The target was a PqqD family protein from Aromatoleum sp.

Target sequence: MRSVTKNHDYAPTVLPDGSWILFNAETASTVVVTPPAGIYWELCDGVRTQSAIFRTMCQLYPEQSSETIRTDIDRMTEQLADLGLLQVGTFLSVMEA

Starting nanobody, numbered sequentially along the chain: QVQLQESGGGLVQAGGSLRLSCAASGSISRILFMGWYRQAPGKEREFVAGIFSSGRTLYADSVKGRFTISRDNAKNTVYLQMNSLKPEDTAVYYCAVIRRLRGWGVASVQDDLDYWGQGTQVTVSS

A model of the two together, with the target as the first chain:
Amino acid sequence: MRSVTKNHDYAPTVLPDGSWILFNAETASTVVVTPPAGIYWELCDGVRTQSAIFRTMCQLYPEQSSETIRTDIDRMTEQLADLGLLQVGTFLSVMEA
Amino acid sequence: QVQLQESGGGLVQAGGSLRLSCAASGSISRILFMGWYRQAPGKEREFVAGIFSSGRTLYADSVKGRFTISRDNAKNTVYLQMNSLKPEDTAVYYCAVIRRLRGWGVASVQDDLDYWGQGTQVTVSS
């Protein structure tokens, strides 16, 4: 089961047009995201499961189909991880009873 | 579609100054970010400086304090004032833009540029 954790070296700033900037002051790395992508990134705390994040995003954007939201989350996860804004890991599995 | 035209490159002695211009035309209403990038022979293209439509600026550490980016909103043109030039600044300088993202979008200002100009050569002699 995959975990996603935002890179805490990045800080968000909201621009006047509603876009978010995620900025790393140590490296000057700068990533622009739309509000849904910013909210997704903020939900990536390493504790929420992907299912919990998905459900939250569906509740926030009820006009979007669940299939579209799943596709967008998967794409954003890959993009943000490639850019260093997320760390993708694995929850430790415990032998089930 | 966005067209970008760079100008202002040339040969200059170390310690000198140049001013680069980048004029944007076409579908320019949604430009979010305009930036300058450079590529020296045998090296990867690197970010130099950029400006968001809000006026917020961003500089690479290597040029901070020497280069100044500015914008003329009426002309959709950005300028890069390059002072205290060093031989290490020798490169082809490219202008590039990111347009305002839609939906659930992500873009790095260093890696995910939508449109590029053709470049202008800057050569700094010692």
């Amino acid at each position: 089961m995959r975990s996603v954790t935002k890179n805490h070296d990045y800080a968000p700033t909201v621009l006047p047009d509603g876009s978010w900037i995620l900025f790393n002051a140590e490296t000057a790395s700068t990533v622009v995201v739309t509000p849904p992508a910013g909210i997704y990134w903020e939900l990536c705390d390493g504790v929420r499961t992907q299912s919990a994040i998905f459900r939250t995003m569906c509740q926030l954007y009820p006009e979007q189909s669940s299939e579209t939201i799943r596709t967008d989350i998967d794409r954003m996860t890959e993009q943000l991880a490639d850019l260093g804004l997320l760390q993708v890991g694995t929850f430790l599995s415990v032998m089930e009873a | 579609q966005v067209q970008l035209q760079e100008s202002g490159g040339g040969l200059v002695q170390a310690g000198g100054s140049l001013r680069l211009s980048c004029a944007a035309s076409g579908s320019i209403s949604r430009i979010l970010f305009m930036g300058w990038y450079r590529q020296a022979p045998g090296k990867e293209r690197e970010f130099v400086a950029g400006i968001f439509s809000s006026g917020r600026t961003l500089y690479a550490d290597s040029v901070k304090g020497r280069f100044t980016i500015s914008r003329d909103n009426a002309k959709n043109t950005v300028y890069l004032q390059m002072n205290s030039l060093k031989p290490e600044d020798t490169a082809v300088y490219y202008c590039a833009v990111i347009r305002r993202l839609r939906g659930w979008g992500v873009a790095s200002v260093q890696d995910d540029l939508d449109y590029w100009g053709q470049g202008t050569q800057v050569t700094v002699s010692s």

All structures and binding effects described here were computed, and however plausible, none was measured.

In the first step, the p.Leu32Val variant was predicted to lose affinity relative to the starting design. Leu32, in CDR1, had packed against target Val32, whereas the shorter valine only grazed target Asp17, and contacts shifted in CDR2. Leucine's extra reach was probably needed to cover this hydrophobic spot. The starting design remained the incumbent.

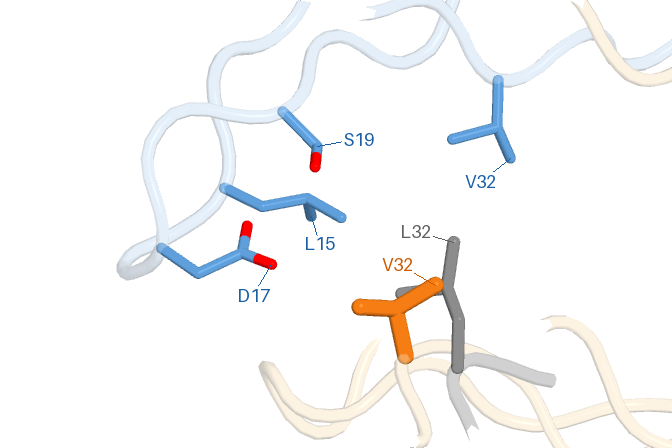
The p.Leu32Val site with target Leu15, Asp17, Ser19 and Val32, showing the old side chain in gray, the new in orange and target residues in blue. These views use one predicted model apiece and draw its polar contacts as dashes; only those that persist from model to model count as bonds in the text.

The p.Arg102Glu + p.Asp111Gly variant was predicted to bind more avidly than the incumbent, and replaced it. In CDR3, position 102 only brushed target Thr34 with either side chain, and position 111 lost a faint contact with target Leu83. Binder Phe52 exchanged target Leu15 for Thr30, and binder Arg56 gained a hydrogen bond to target Thr13. Both shifts had also accompanied p.Leu32Val, so the contacts did not explain the gain, and neither replacement could be credited alone.

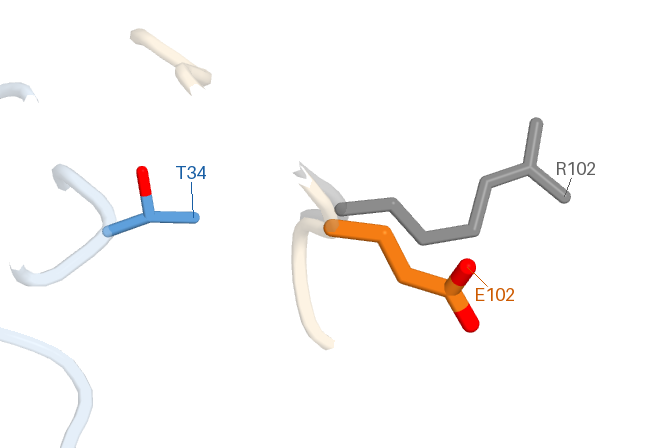
The p.Arg102Glu site with target Thr34.

In mutant p.Val106Leu, predicted binding was greatly diminished. Val106, in CDR3, had nestled against target Val33, Gln79 and Leu80, where a strand meets a helix. With leucine, no reliable complex could be modelled, suggesting that the site accepted a compact hydrophobic group but not a longer one.

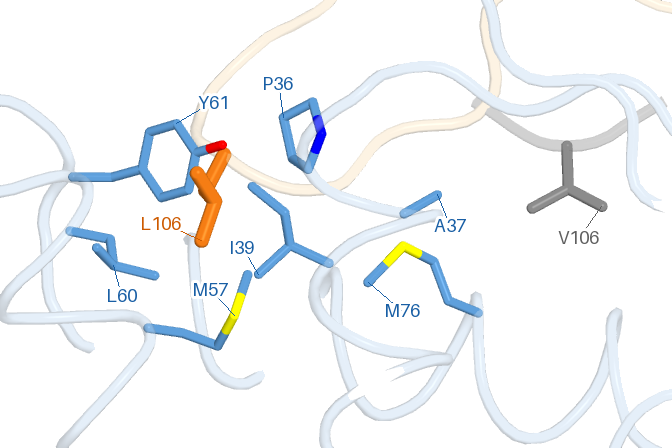
The p.Val106Leu variant overlaid on the earlier pose, with target residues including Pro36, Ala37, Met57 and Met76.

Variant p.Ser108Lys + p.Val109Asp was classed by the prediction as strongly affinity-lowering. In CDR3, Ser108 had rested against target Leu83, while Val109 had both packed against target Thr30 and paired with its backbone. The variant's placement was uncertain. Charges may have been poorly accommodated on these uncharged surfaces, although the two effects were not separated.

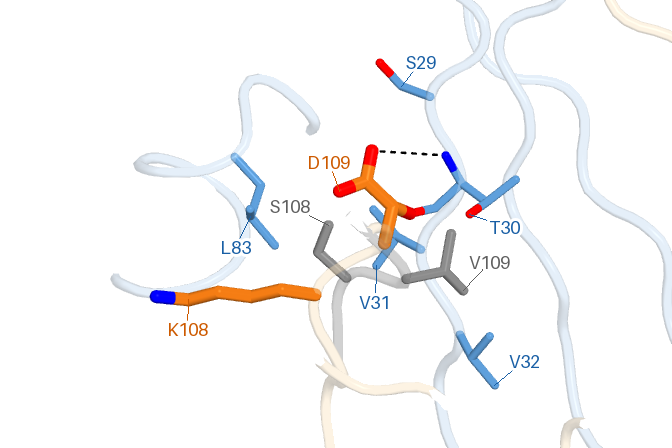
The p.Ser108Lys and p.Val109Asp sites with target Ser29, Thr30, Val31, Val32 and Leu83.

The bottom line on p.Phe52His was much poorer computed binding. Phe52, in CDR2, had covered Ile21, Thr30 and Val32 on the target's strands. Histidine instead lay against target Leu15 and hydrogen-bonded to Ser19, while binder Arg56 lost its bond to target Thr13. The new polar contact apparently could not compensate for the hydrophobic cover of a phenyl ring.

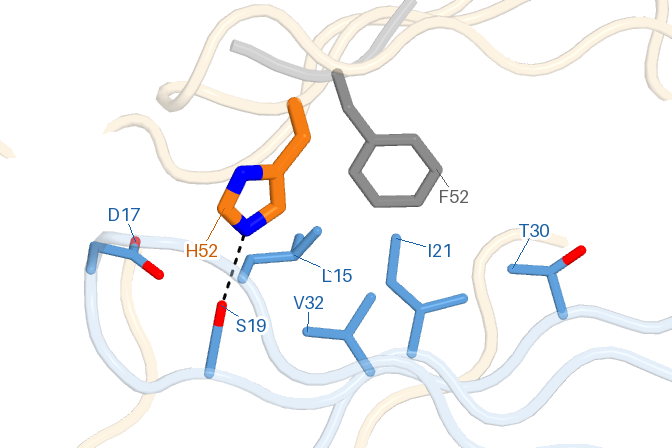
The p.Phe52His site with target Leu15, Asp17, Ser19, Ile21, Thr30 and Val32.

The p.Phe52Lys + p.Ser54Gln variant was expected to lose much of the incumbent's affinity. Phe52 had occupied the same strand patch, and nearby Ser54 had touched target Pro16; the variant had no dependable binding mode. Given the histidine result, loss of the phenyl ring was a plausible cause, but the glutamine may have contributed.

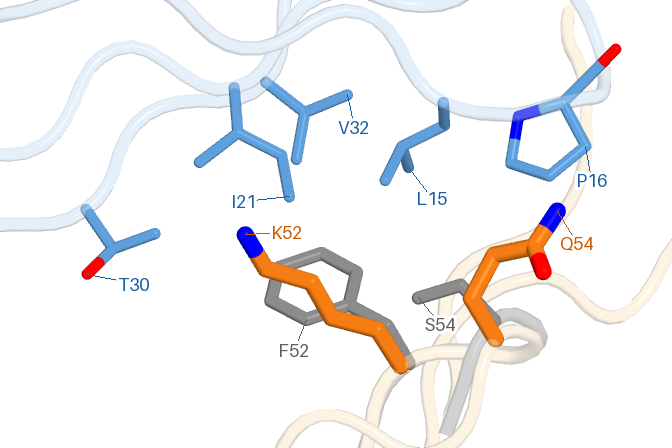
The p.Phe52Lys + p.Ser54Gln variant overlaid on the earlier pose, with target Leu15, Pro16, Ile21, Thr30 and Val32.

The p.Leu101Met + p.Gly103Gln variant was predicted to bind far less avidly than the incumbent. In CDR3, Leu101 had packed against target Val32 and Val33, and Gly103 had formed a backbone hydrogen bond with target Thr34. The variant could not be placed with confidence. Either altered packing or a side chain in place of glycine could have disturbed the loop.

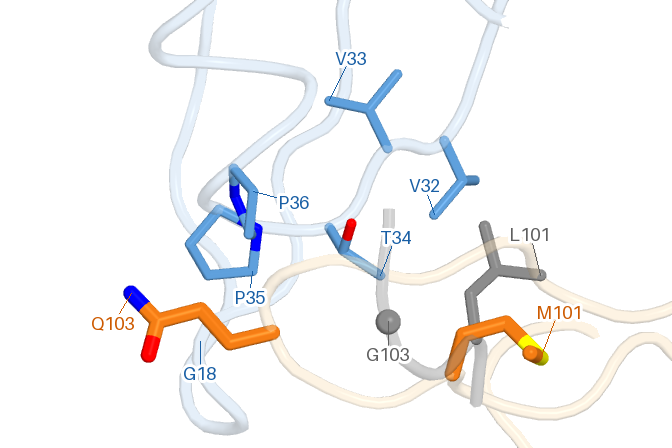
The p.Leu101Met + p.Gly103Gln variant overlaid on the earlier pose, with target Gly18 and Val32 through Pro36.

For mutant p.Arg56Gly + p.Gly105Ile, modelled binding fell sharply. Glycine at position 56 in CDR2 gave up the hydrogen bond to target Thr13, and binder Phe52 lost contact with target Thr30. Isoleucine at position 105 in CDR3 retained the glycine's backbone bonds to target Thr34. Crowding in CDR3 or loosening of CDR2 was possible, but this step could not distinguish them.

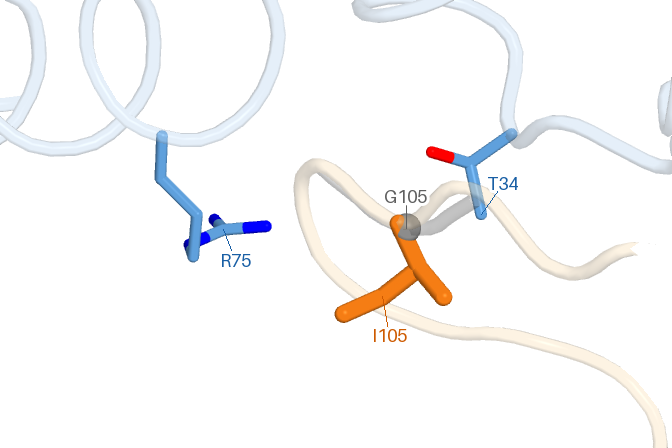
The p.Gly105Ile site with target Thr34 and Arg75.

Variant p.Arg56Lys + p.Leu58Ile was computed to be affinity-preserving, and the incumbent was retained. Lysine traded the bond to target Thr13 for packing against Ile21. Isoleucine, also in CDR2, kept leucine's contact with target Thr30 but not Phe23, and binder Phe52 regained target Leu15. These conservative replacements appeared to exchange contacts of similar value.

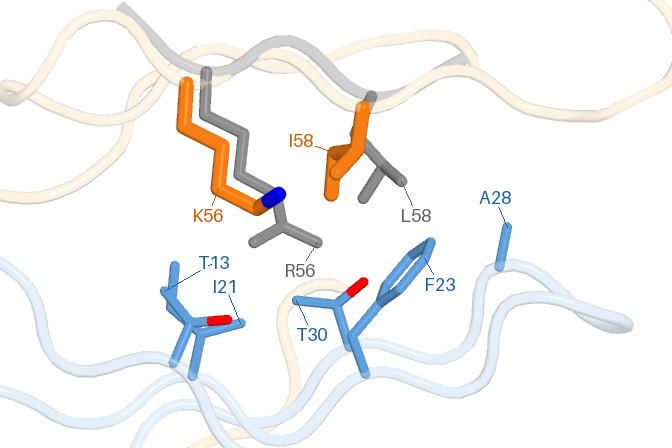
The p.Arg56Lys and p.Leu58Ile sites with target Thr13, Ile21, Phe23, Ala28 and Thr30.

For p.Ile98Leu, the net prediction was improved binding, and this variant became the incumbent. Ile98, in CDR3, had made no persistent target contact, whereas leucine packed against target Val32. Binder Phe52 also picked up target Leu15, while Arg56 and Leu58 lost their contacts with target Thr13 and Phe23, respectively. Moving the side-chain branch farther from the backbone probably let this residue join the hydrophobic cluster around target Val32.

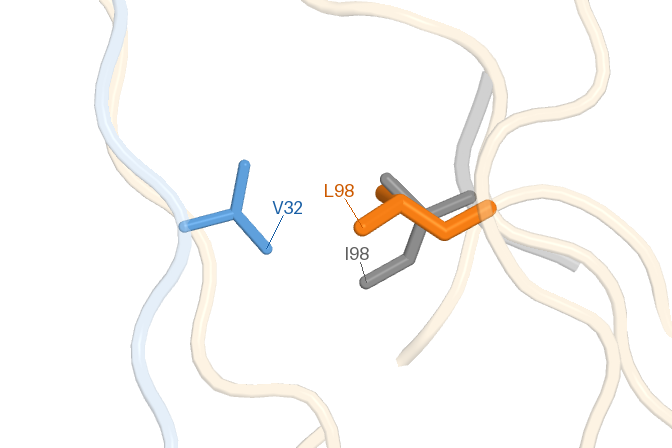
The p.Ile98Leu site with target Val32.

The p.Trp104Arg variant was predicted to suffer a large loss of affinity. Trp104, in CDR3, had sat among Pro36, Tyr40, Met57, Asp72, Ile73 and Met76 of the target's helices, and hydrogen-bonded to Asp72. Arginine made only a backbone hydrogen bond with target Arg75, and binder Arg100 stopped packing against target Asp17. A flexible, charged chain seemed a poor substitute for an indole in this largely hydrophobic pocket.

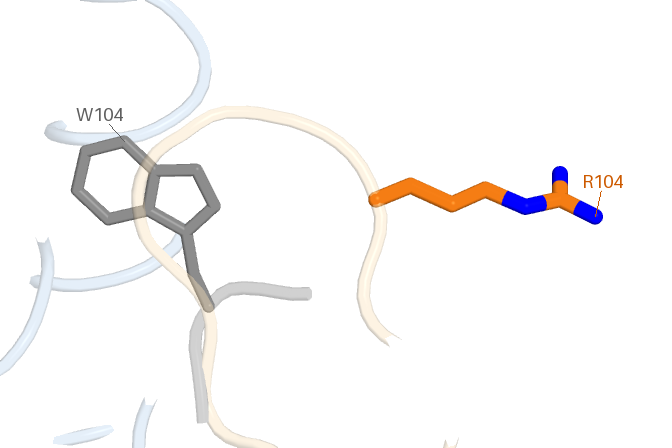
The p.Trp104Arg site, with the earlier binder overlaid on the new pose and no target residue near enough to draw.

The p.Ser54Leu + p.Leu58His variant was expected to bind less avidly than the incumbent. Leu54 packed against target Pro16, which serine had only skimmed. His58 turned leucine's packing against target Thr30 into a hydrogen bond and also reached target Phe23. These added contacts did not account for the decline, which could not be assigned to either replacement.

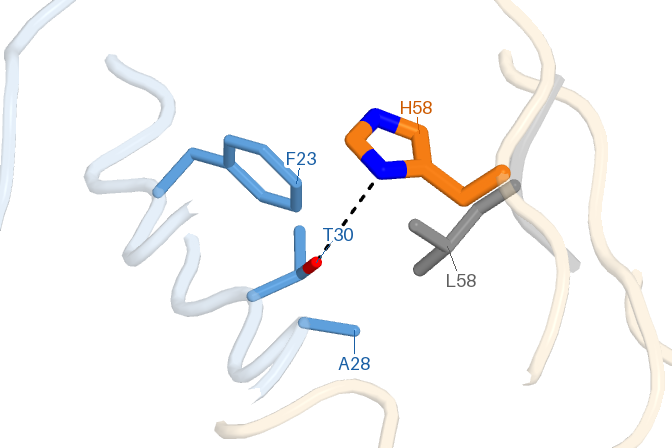
The p.Leu58His site with target Phe23, Ala28 and Thr30.

In mutant p.Gly103Asp, predicted binding was preserved, and the replacement was not adopted. Aspartate kept the backbone hydrogen bond with target Thr34 and added no contact, indicating that glycine was not strictly required here.

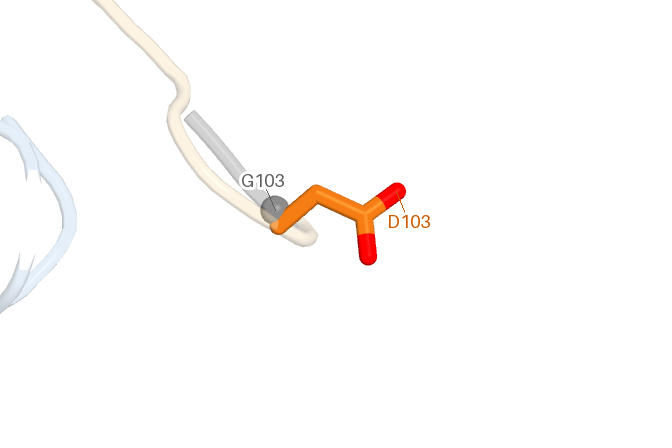
The p.Gly103Asp site, with no target residue near enough to draw.

Variant p.Gly103Val was computed to be strongly affinity-lowering. The bond with target Thr34 again persisted, but binder Phe52 and Arg100 lost their packing against target Thr30 and Asp17, respectively. Valine's branch next to the backbone may have hindered a loop conformation that glycine and aspartate could both adopt.

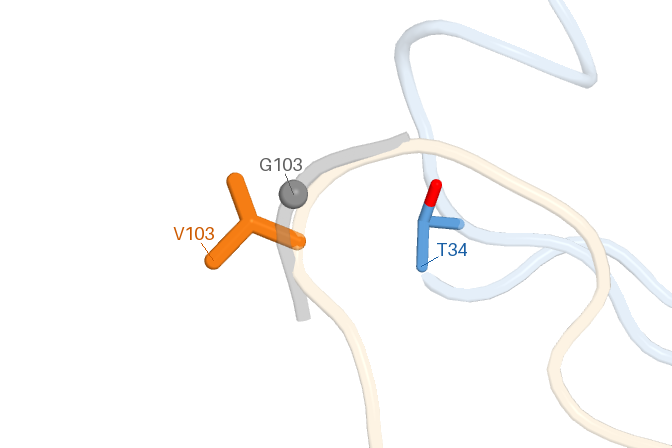
The p.Gly103Val site with target Thr34.

The computed result for p.Leu58Ile + p.Leu101Phe was much poorer binding. Leu58 had contacted target Thr30 and Leu101 target Val32, but the variant yielded no trustworthy complex. Because Ile58 had been tolerated alongside Lys56, the bulkier ring at position 101 was the likelier cause, though it was not tested alone.

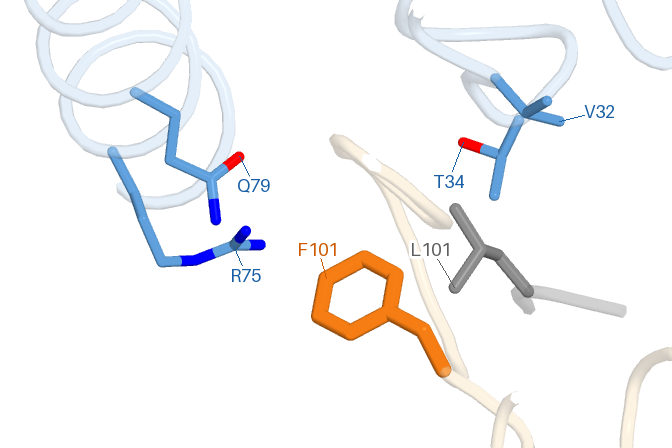
The p.Leu101Phe site with target Val32, Thr34, Arg75 and Gln79.

The p.Arg56Ile + p.Arg99Leu variant was predicted to keep the affinity of the incumbent, which stayed in place. Arg56 had lightly touched target Thr13, Ile21 and Phe23, and isoleucine similarly grazed Leu15 and Ile21. Position 99, in CDR3, had no lasting target contact in either form, and binder Leu58 regained target Phe23. Both arginines therefore seemed peripheral.

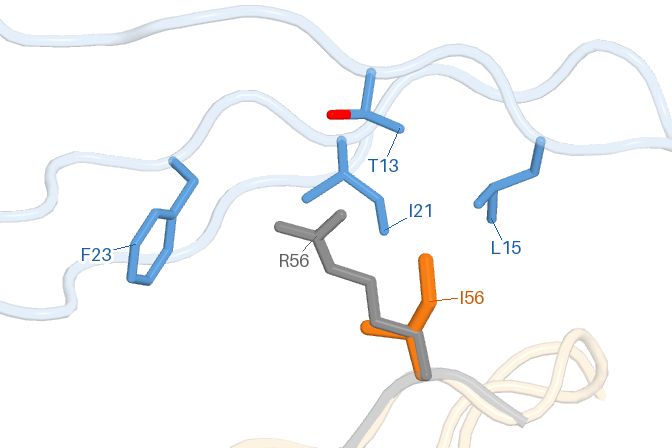
The p.Arg56Ile site with target Thr13, Leu15, Ile21 and Phe23.

The p.Gly105Pro variant was expected to bind far less avidly than the incumbent. Gly105 had paired with the backbone of target Thr34, and no credible binding mode emerged with proline. Proline lacks an amide hydrogen and restricts the backbone, so it probably disrupted that pairing.

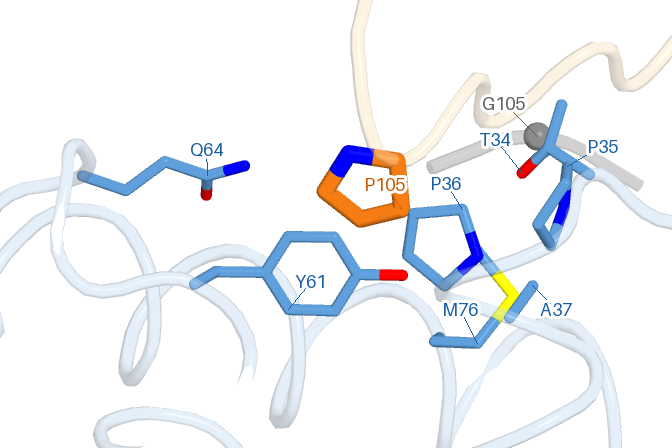
The p.Gly105Pro variant overlaid on the earlier pose, with target residues including Thr34, Pro35, Pro36 and Ala37.

The best design carried p.Ile98Leu + p.Arg102Glu + p.Asp111Gly. It was predicted to bind far better than the starting nanobody, with a confidently modelled interface.

Final sequence: QVQLQESGGGLVQAGGSLRLSCAASGSISRILFMGWYRQAPGKEREFVAGIFSSGRTLYADSVKGRFTISRDNAKNTVYLQMNSLKPEDTAVYYCAVLRRLEGWGVASVQGDLDYWGQGTQVTVSS

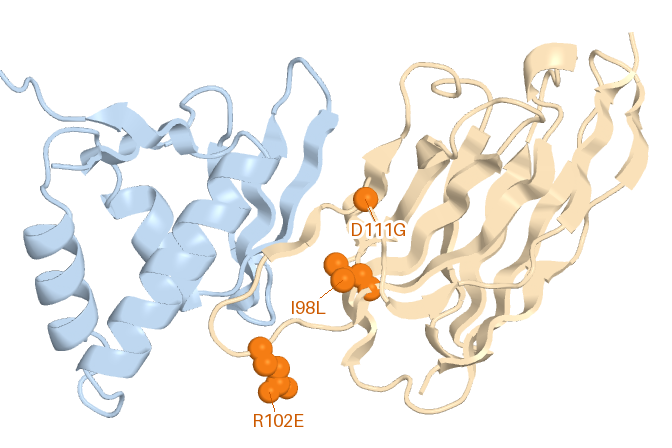
The final complex, with the target in pale blue, the binder in pale orange and side chains differing from the start as orange spheres.

Overall, the predictions favored a CDR3 that ran along the target's strand, with binder Gly105, Ala107 and Val109 pairing with the backbone of target Thr34, Val32 and Thr30. Binder Gln110 added bonds to the backbone of target Ala28 and Thr30, and Arg100 formed a salt bridge with target Asp17. The target's helices were best served by a large aromatic residue, binder Trp104, and a compact hydrophobic one, Val106. The patch around target Val32 favored binder Phe52 and leucines at positions 32, 98 and 101. Positions 56 and 99 appeared more permissive.

The predictions disfavored polar or charged residues at binder positions 52 and 104, valine at 32 or 103, leucine at 106 and proline at 105. On the weaker evidence of paired replacements, they also argued against charges at 108 and 109, methionine or phenylalanine at 101, and isoleucine at 105.